# A nanobody interface with an Ornithobacterium rhinotracheale sorting domain protein

The target is a secretion system C-terminal sorting domain-containing protein from Ornithobacterium rhinotracheale. The site consists of β-strands and neighbouring loops, and the binder is a 119-residue nanobody (VHH).

Target sequence: MKKYLLVLLLAIAYMHAESFGDFQRSEAVGCQSFENKIDQDRVKLSPNPAVDSFKVYVEDGEEIKGITIYSILGSVVFNKEVSSKSKKSIEINISNLKKGKYLVKVFFADNSSEVKPLIKQ

Starting nanobody: QVQLAETGGGLVQPGGARTLSCAASESSLRFVLMGWYRQAPGKPRELVAEIWRGGVTNYGDSLKGRFTISRDNAANTVNLQMNNLAPEDTALYYCNALQFEDDSLYEYWGQGTQVTVSS

Co-folded model of the target and the binder:
């Protein structure tokens, strides 16, 4: 029992040390299957890449209060307050944005937030 | 293999101050966003402060005014100055960084540094 427990603890510590950063982020995947991508999906953006618009799809039980789009330098390029608690999706027009990479920050009614990549074509 | 290393944790008296530092193994300018989160026992992890590559900063709701985030590009660090600390600030503080690469967003975390405010 003690020898097995020690071996198990060392294996856990070894996996934690070797999985620094990458593996700690993938809570929902299997033991060795790991991606460094953000996999928290309270909302989804589609289409992405987007041309002139995209929709923010809200998962069941989630309520958002705002959407902000940032350039990769942190400048706000779009901001919208959301007051409806029943919406399943929210359409965002980005026809005036330059082509490139953006970060979409979605604010939830519980004061948490989630960040998603957006590619504008 | 990005690594984030936190330093500066420890025991502090109420009303005291402490600076946390996060050193990145690669240039911090490769990250679009870096920040500090904290988790107290039995509570969810929460945002403390974040700083964008362009210098824009944001703070958690009740933490603004006591805490200041800054970037030192020469030292390749992101620092959190904490003032007027109280027992409710006791938590494990984590460095976080976001990298935008290959049309995907990647997130990295440090191991955390404990800050304990005695009563």

All structures and binding outcomes here are computed predictions, and none comes from a measurement. Numbering is sequential along each chain and follows no antibody scheme. Each variant is made from, and compared with, the working design, meaning the best design so far.

## CDR3 and the target strands

Variant 1 carries F100L/L105I in CDR3. Binder F100 rests on target K101, L103, P117 and I119. Binder L105 contacts target I38, L103, V115 and P117, and its backbone hydrogen-bonds to that of I38. Predicted affinity for the target worsens sharply. No reliable pose emerges, which suggests that hydrophobicity alone is insufficient at one or both positions.

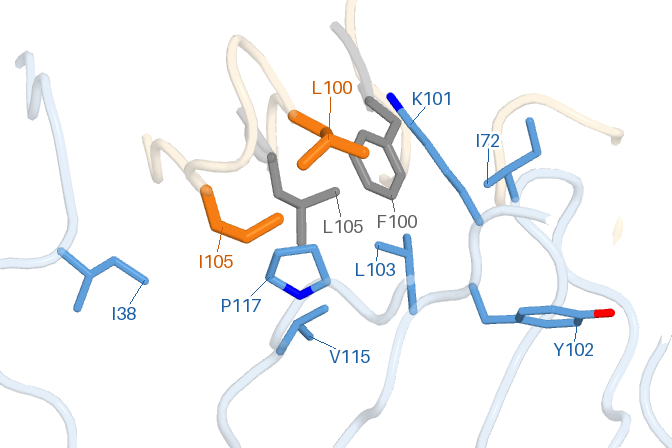
F100L/L105I near target I38, L103 and P117, with old side chains in gray, new ones in orange and target residues in blue. In every panel, a dashed line is a polar contact in that particular model; the text follows the consensus of the predictions, so the two can differ.

Variant 2 is D103F, at a CDR3 aspartate lying against target I119. Once this swap is introduced, the nanobody is predicted to bind more tightly, and it becomes the working design. The ring reaches target P49 as well as I119, and plausibly suits these nonpolar neighbours better than a carboxylate. The pose shifts, separating binder V32 from target L103 and breaking the salt bridge from binder E50 to target K105.

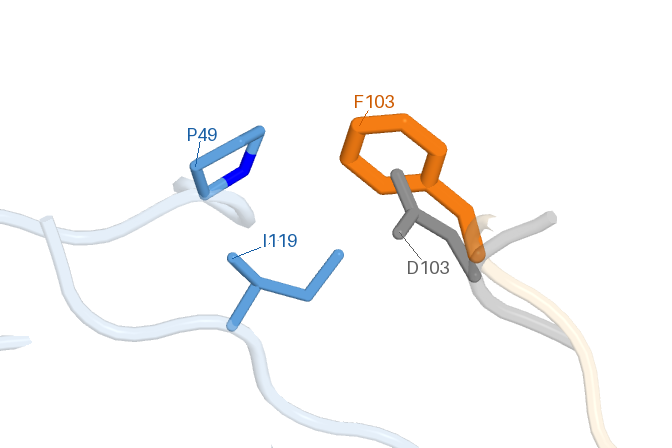
D103F beside target P49 and I119, with the old binder overlaid on the new pose.

Variant 3 combines F100L/L105H/Y108N. Binder F100 and L105 cover the strand surface around target L103 and P117, while Y108, also in CDR3, touches target N36. The expected effect on affinity is strongly detrimental. The nanobody cannot be placed with confidence; reduced nonpolar packing is a possible cause, but no swap is isolated.

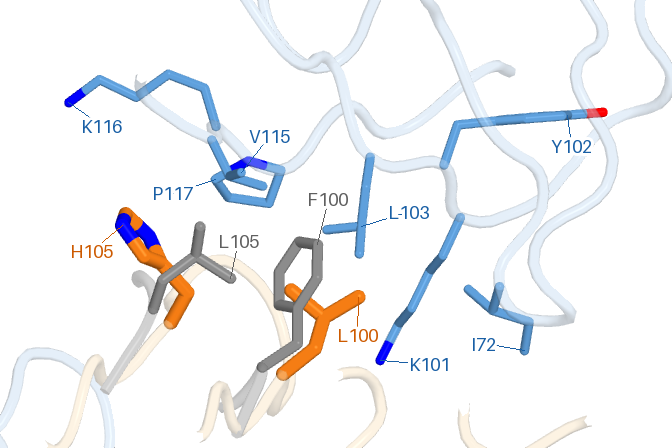
L105H and F100L with target L103, V115 and P117.

## CDR2 and CDR3 across the site

Variant 4 introduces W52F/G54Y in CDR2. Binder W52 lies against target Y70, I72, L73, G74 and L103, and binder G54 only grazes L73. This variant seems, by prediction, to bind more strongly than the working design, and both swaps are carried forward. F52 keeps the tryptophan's partners except I72, while Y54 leans on L73.

In the shifted pose, the binder's E50 salt bridge and V32 contact return, and framework P44 meets target D110, although binder L105 loses its backbone bond to target I38. A better fit of CDR2 against the target loop may explain the gain.

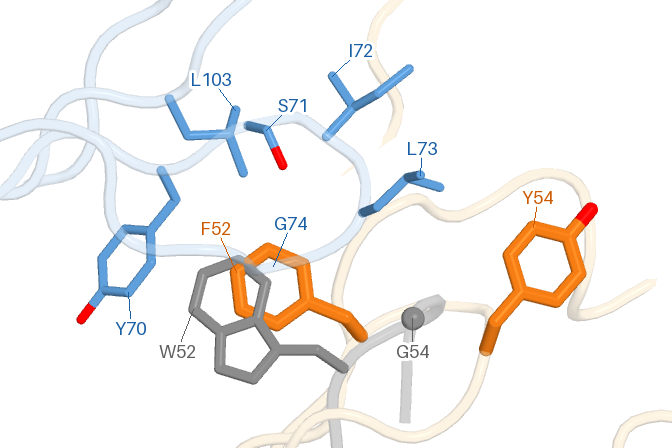
W52F/G54Y with target Y70, L73, G74 and L103.

Variant 5 pairs V56I/F100L. V56 in CDR2 touches target G74, and binder F100 spans target K101, L103, P117 and I119. Computed affinity worsens. The pose moves, and I56 still touches G74, but L100 retains only K101. The missing ring is therefore the likelier cause, since leucine covers less of the nonpolar surface.

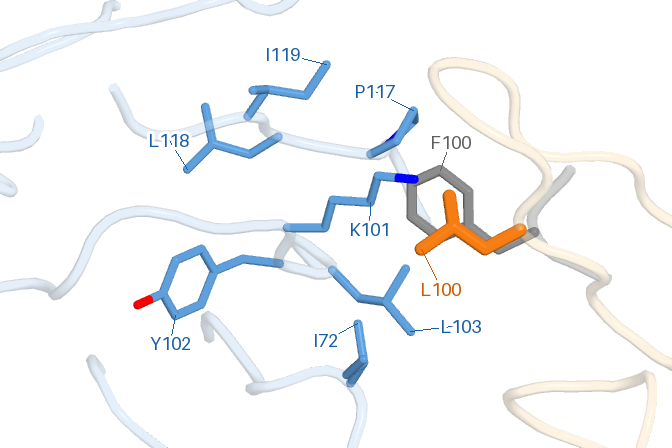
F100L with target K101, L103, P117 and I119.

Variant 6 carries Y54S/F103D/E107Q. Binder Y54 contacts target L73, binder F103 contacts target I119, and E107 in CDR3 has no stable partner. With these swaps in place, modelled binding becomes tighter, and this is the new working design. S54 touches L73 and hydrogen-bonds to its backbone, D103 stays on I119, and Q107 brushes target N36, D39 and V115.

Framework Y37 also gains a hydrogen bond to target K105, and binder F100 trades target I119 for I72. The new hydrogen bonds may account for the gain. Restoring D103 need not contribute, since phenylalanine was favored there when tested alone.

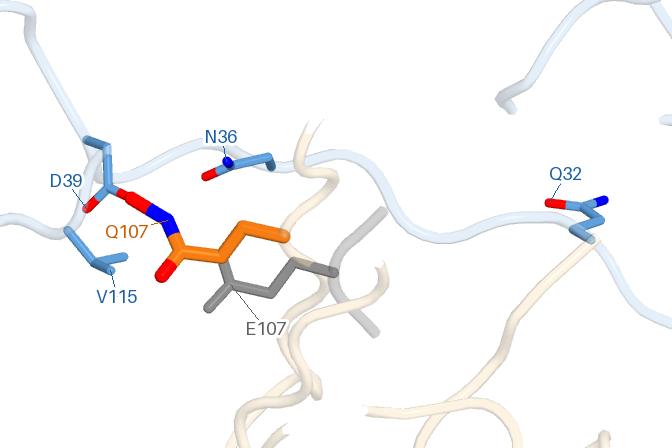
E107Q with target Q32, N36, D39 and V115.

Variant 7 is F52K/S54H. Binder F52 sits among target Y70, L73, G74 and L103, and binder S54 bonds to the L73 backbone. The predicted effect on affinity is severely detrimental, and no dependable pose is found. A charged lysine probably suits this largely nonpolar patch poorly, though the histidine may contribute.

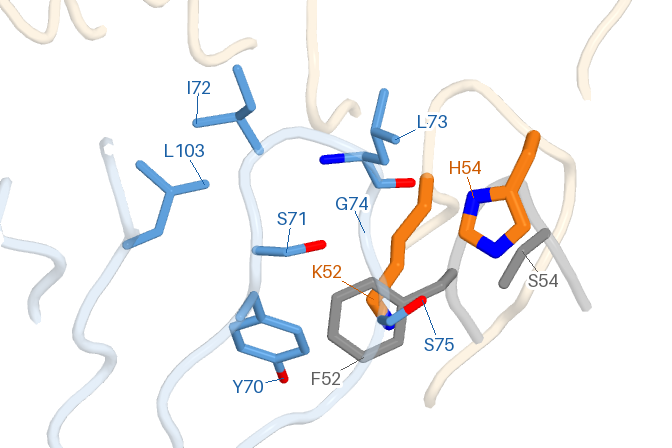
F52K/S54H with target Y70, L73, G74 and L103.

Variant 8 combines F52S/L105M/Q107E. Binder F52 occupies the same patch, L105 covers target L103, V115 and P117, and Q107 makes only glancing contacts. The variant appears in the model to bind far less strongly than the working design. S52 bonds to the backbone of target G74 but loses L73 and L103, and binder S54 leaves L73 as the pose shifts. M105 keeps the leucine's partners and E107 remains marginal, so the evidence points mainly to the lost ring.

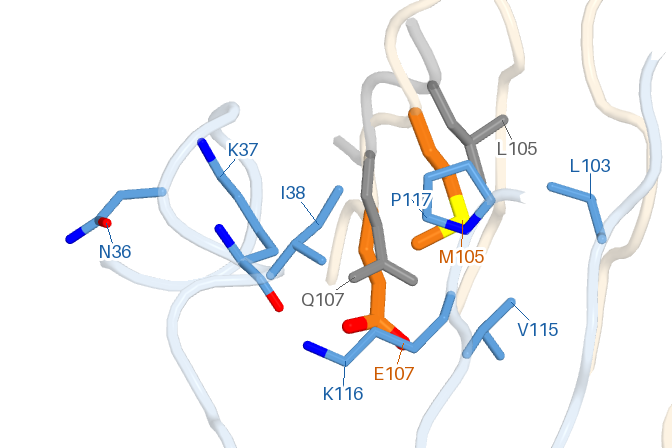
L105M and Q107E with target N36, L103, V115 and P117.

## Around target K105 and Y70

Variant 9 introduces L33H/E50K/N58D. E50 in CDR2 forms the salt bridge with target K105, while L33 in CDR1 and N58 in CDR2 skim target L103 and Y70, respectively. Predicted affinity falls steeply. K50 places a positive charge near K105, and the displaced binder loses its Y37 hydrogen bond and P44 contacts. Repulsion is the likely reason, although the other swaps cannot be excluded.

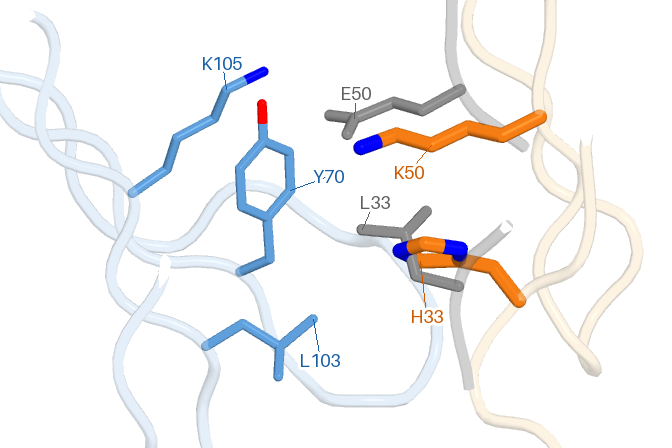
E50K and L33H with target Y70, L103 and K105.

Variant 10, F52Y, adds a hydroxyl to the ring that contacts target Y70, L73, G74 and L103. Once it is introduced, the nanobody is expected to be a much weaker binder. The ring keeps those partners, but binder Y37 no longer bonds to target K105. The hydroxyl may be poorly accommodated; the contacts do not fully explain so large a loss.

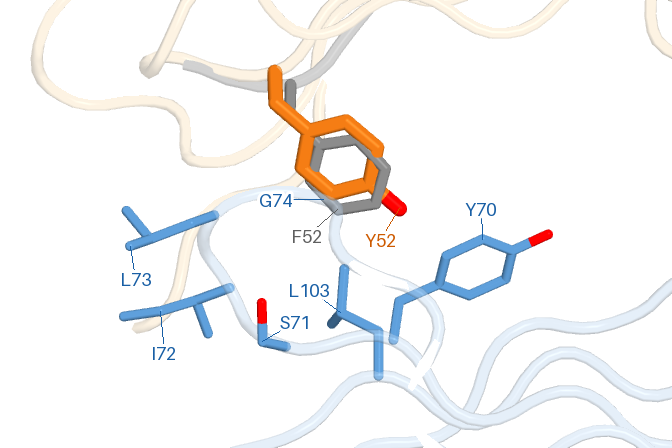
F52Y with target Y70, L73, G74 and L103.

Variant 11 carries R30I/R53F/Q107E. R30 in CDR1 and R53 in CDR2 have no persistent partners, and binder Q107 lightly touches target N36, D39 and V115. Essentially no effect on affinity is expected, and the working design stays. The pose shifts, but none of the new side chains engages the target steadily, consistent with peripheral positions.

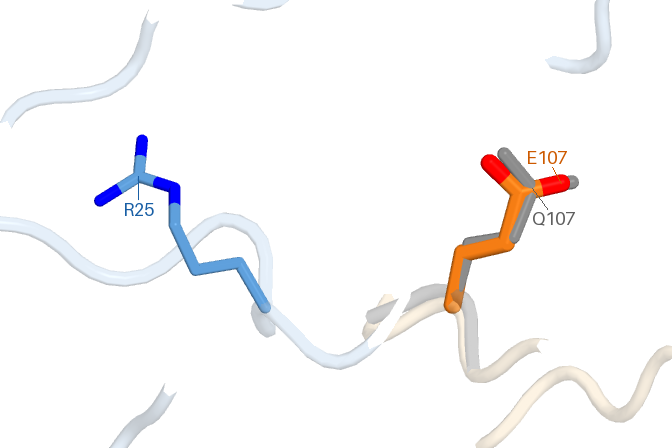
Q107E and target R25, with the old binder overlaid on the new pose.

## The surface around target L103 and P117

Variant 12 pairs F100Y/L105V. Binder F100 contacts target I72, K101, L103 and P117, and binder L105 contacts target L103, V115 and P117. In the prediction, it seems to bind much less strongly than the working design. Y100 keeps its packing and bonds to the backbone of target Y102 and L118, but V105 reaches only P117. The altered pose also draws binder F52 off target L103. The new bonds apparently cannot offset the lost contacts.

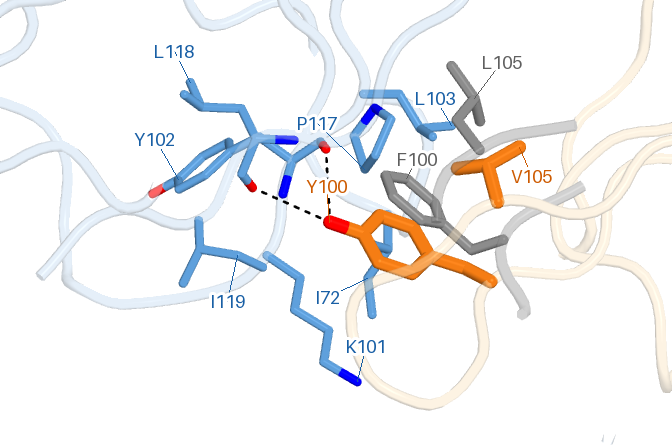
F100Y/L105V with target Y102, L103, P117 and L118.

Variant 13 is F52R/S54K/N58I. Binder F52 lies between the target's L73 loop and L103, S54 bonds to that loop, and N58 grazes target Y70. Modelled affinity worsens greatly, with no trustworthy pose. As with F52K, a flexible cation is probably a poor substitute for the ring, though the swaps are not separated.

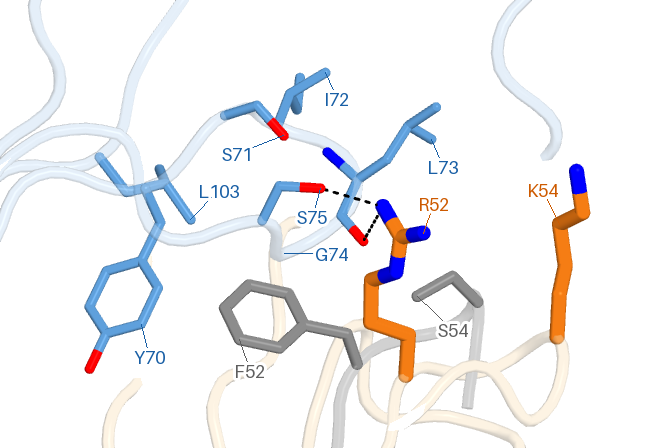
F52R and S54K with target Y70, L73, G74 and L103.

Variant 14, L98N, changes a CDR3 leucine resting on target V115. With this swap, predicted binding is neither appreciably tighter nor weaker, and the working design keeps L98. N98 makes no lasting contact, while binder V32 regains target L103. The contact from position 98 thus appears dispensable.

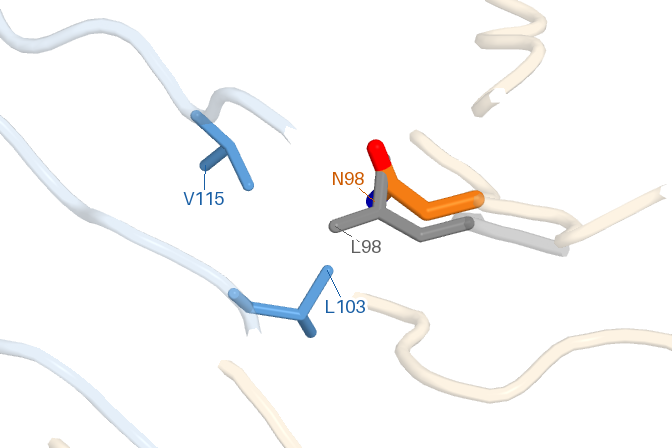
L98N with target L103 and V115.

Variant 15 combines S54G/D102S/L105H. Binder S54 bonds to target L73, D102 in CDR3 makes a backbone hydrogen bond to target K101, and L105 covers target L103, V115 and P117. The computed effect on affinity is highly detrimental. S102 preserves its bond in the shifted pose, but G54 disengages and H105 holds only P117. Lost contacts at either 54 or 105 could be responsible.

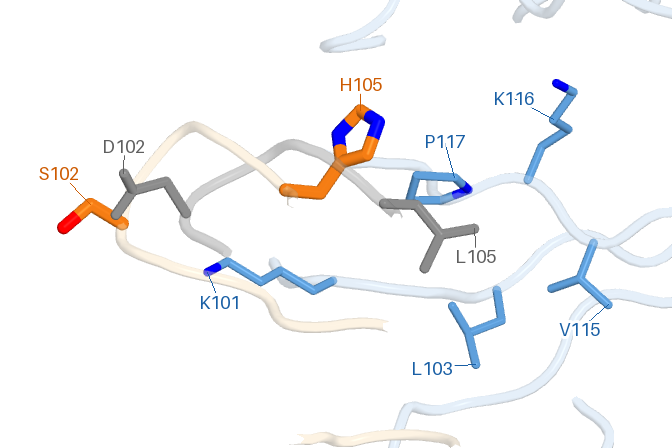
L105H and D102S with target K101, L103, V115 and P117.

Variant 16, S54R/L105M, replaces the serine bonded to target L73 and the leucine on target L103, V115 and P117. The model suggests that it binds less strongly than the working design. The pose moves, R54 touches L73 without a hydrogen bond, and M105 loses L103. Methionine reaches L103 in variant 8, so its fit probably depends on the accompanying swaps.

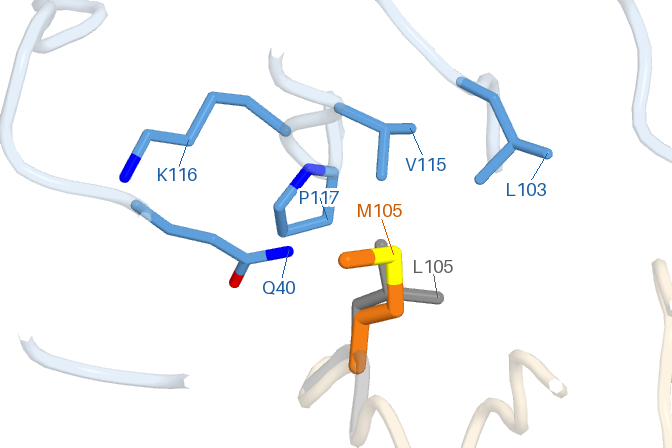
L105M near target L103, V115 and P117, with the old binder overlaid on the new pose.

## CDR3 beside target I119 and K101

Variant 17 carries D103E/L105A. Binder D103 lies against target I119, and L105 spans target L103, V115 and P117. Expected affinity drops sharply. In the changed pose, E103 only skims target I119 and Q121, and A105 retains just P117. Alanine is probably too short to cover the strand surface.

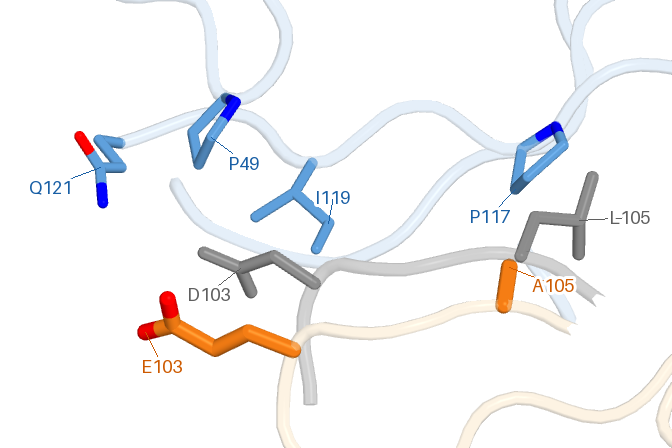
D103E/L105A near target P117, I119 and Q121, with the old binder overlaid on the new pose.

Variant 18 introduces L33G/S54F/D103R. Binder L33 grazes target L103, S54 bonds to target L73, and D103 touches target I119. Once these swaps are made, the nanobody is predicted to bind far more weakly. F54 and R103 keep their neighbours, but the serine's hydrogen bond is gone, G33 has no steady partner, and binder F52 leaves target L103 as the pose shifts. Disturbed seating of CDR2 is one possible explanation.

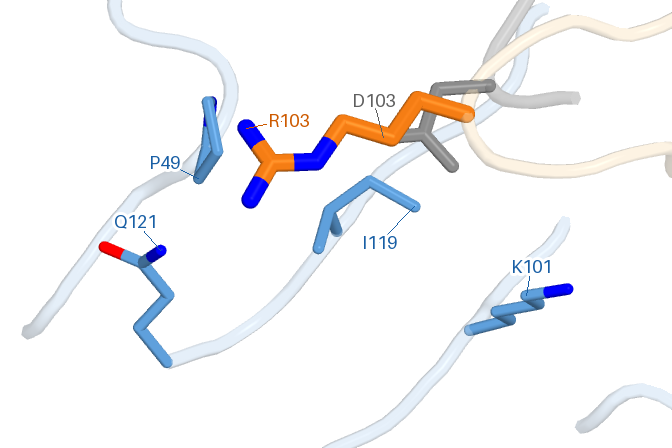
D103R with target P49, K101, I119 and Q121.

Variant 19, D102E, lengthens the residue that makes a backbone hydrogen bond to target K101. No appreciable effect on affinity is predicted, and the swap is not carried forward. E102 keeps the bond, as S102 does, presumably because it depends little on the side chain.

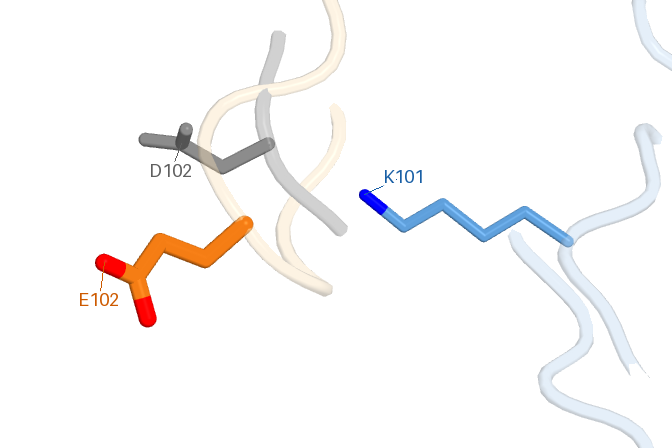
D102E with target K101.

## The whole interface

The best design overall is variant 6, which differs from the start by W52F/G54S/E107Q. It is predicted to bind far better than the starting nanobody, and its interface is modelled with confidence.

Final nanobody: QVQLAETGGGLVQPGGARTLSCAASESSLRFVLMGWYRQAPGKPRELVAEIFRSGVTNYGDSLKGRFTISRDNAANTVNLQMNNLAPEDTALYYCNALQFEDDSLYQYWGQGTQVTVSS

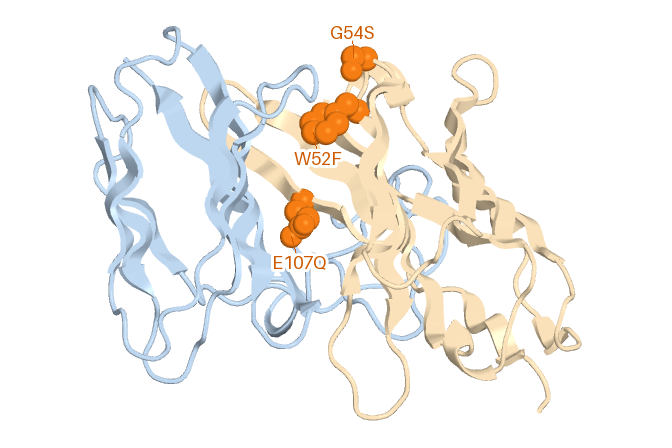
The final complex, with the target in pale blue, the binder in pale orange and the W52F/G54S/E107Q side chains as orange spheres.

The predictions favor a nonpolar core of binder F52, F100 and L105 around target L103, extending to the target's L73 loop, V115 and P117. Phenylalanine is preferred at 52, where tryptophan is workable but tyrosine alone is very costly. Every variant that replaces F100 or L105 fares worse, although none tests either position alone.

Around this core, the predictions favor an acidic E50 and a hydrogen-bonding Y37 facing target K105, and a small polar S54 bonded to the backbone of target L73. Binder positions 30, 53, 98, 102 and 107 tolerate at least some change. Binder position 103 accepts aspartate, with phenylalanine favored in the starting context.

The changes to avoid, on this computed evidence, are polar or charged side chains at binder position 52, a positive charge at 50, loss of the ring at 100, and shorter, β-branched or polar replacements for L105.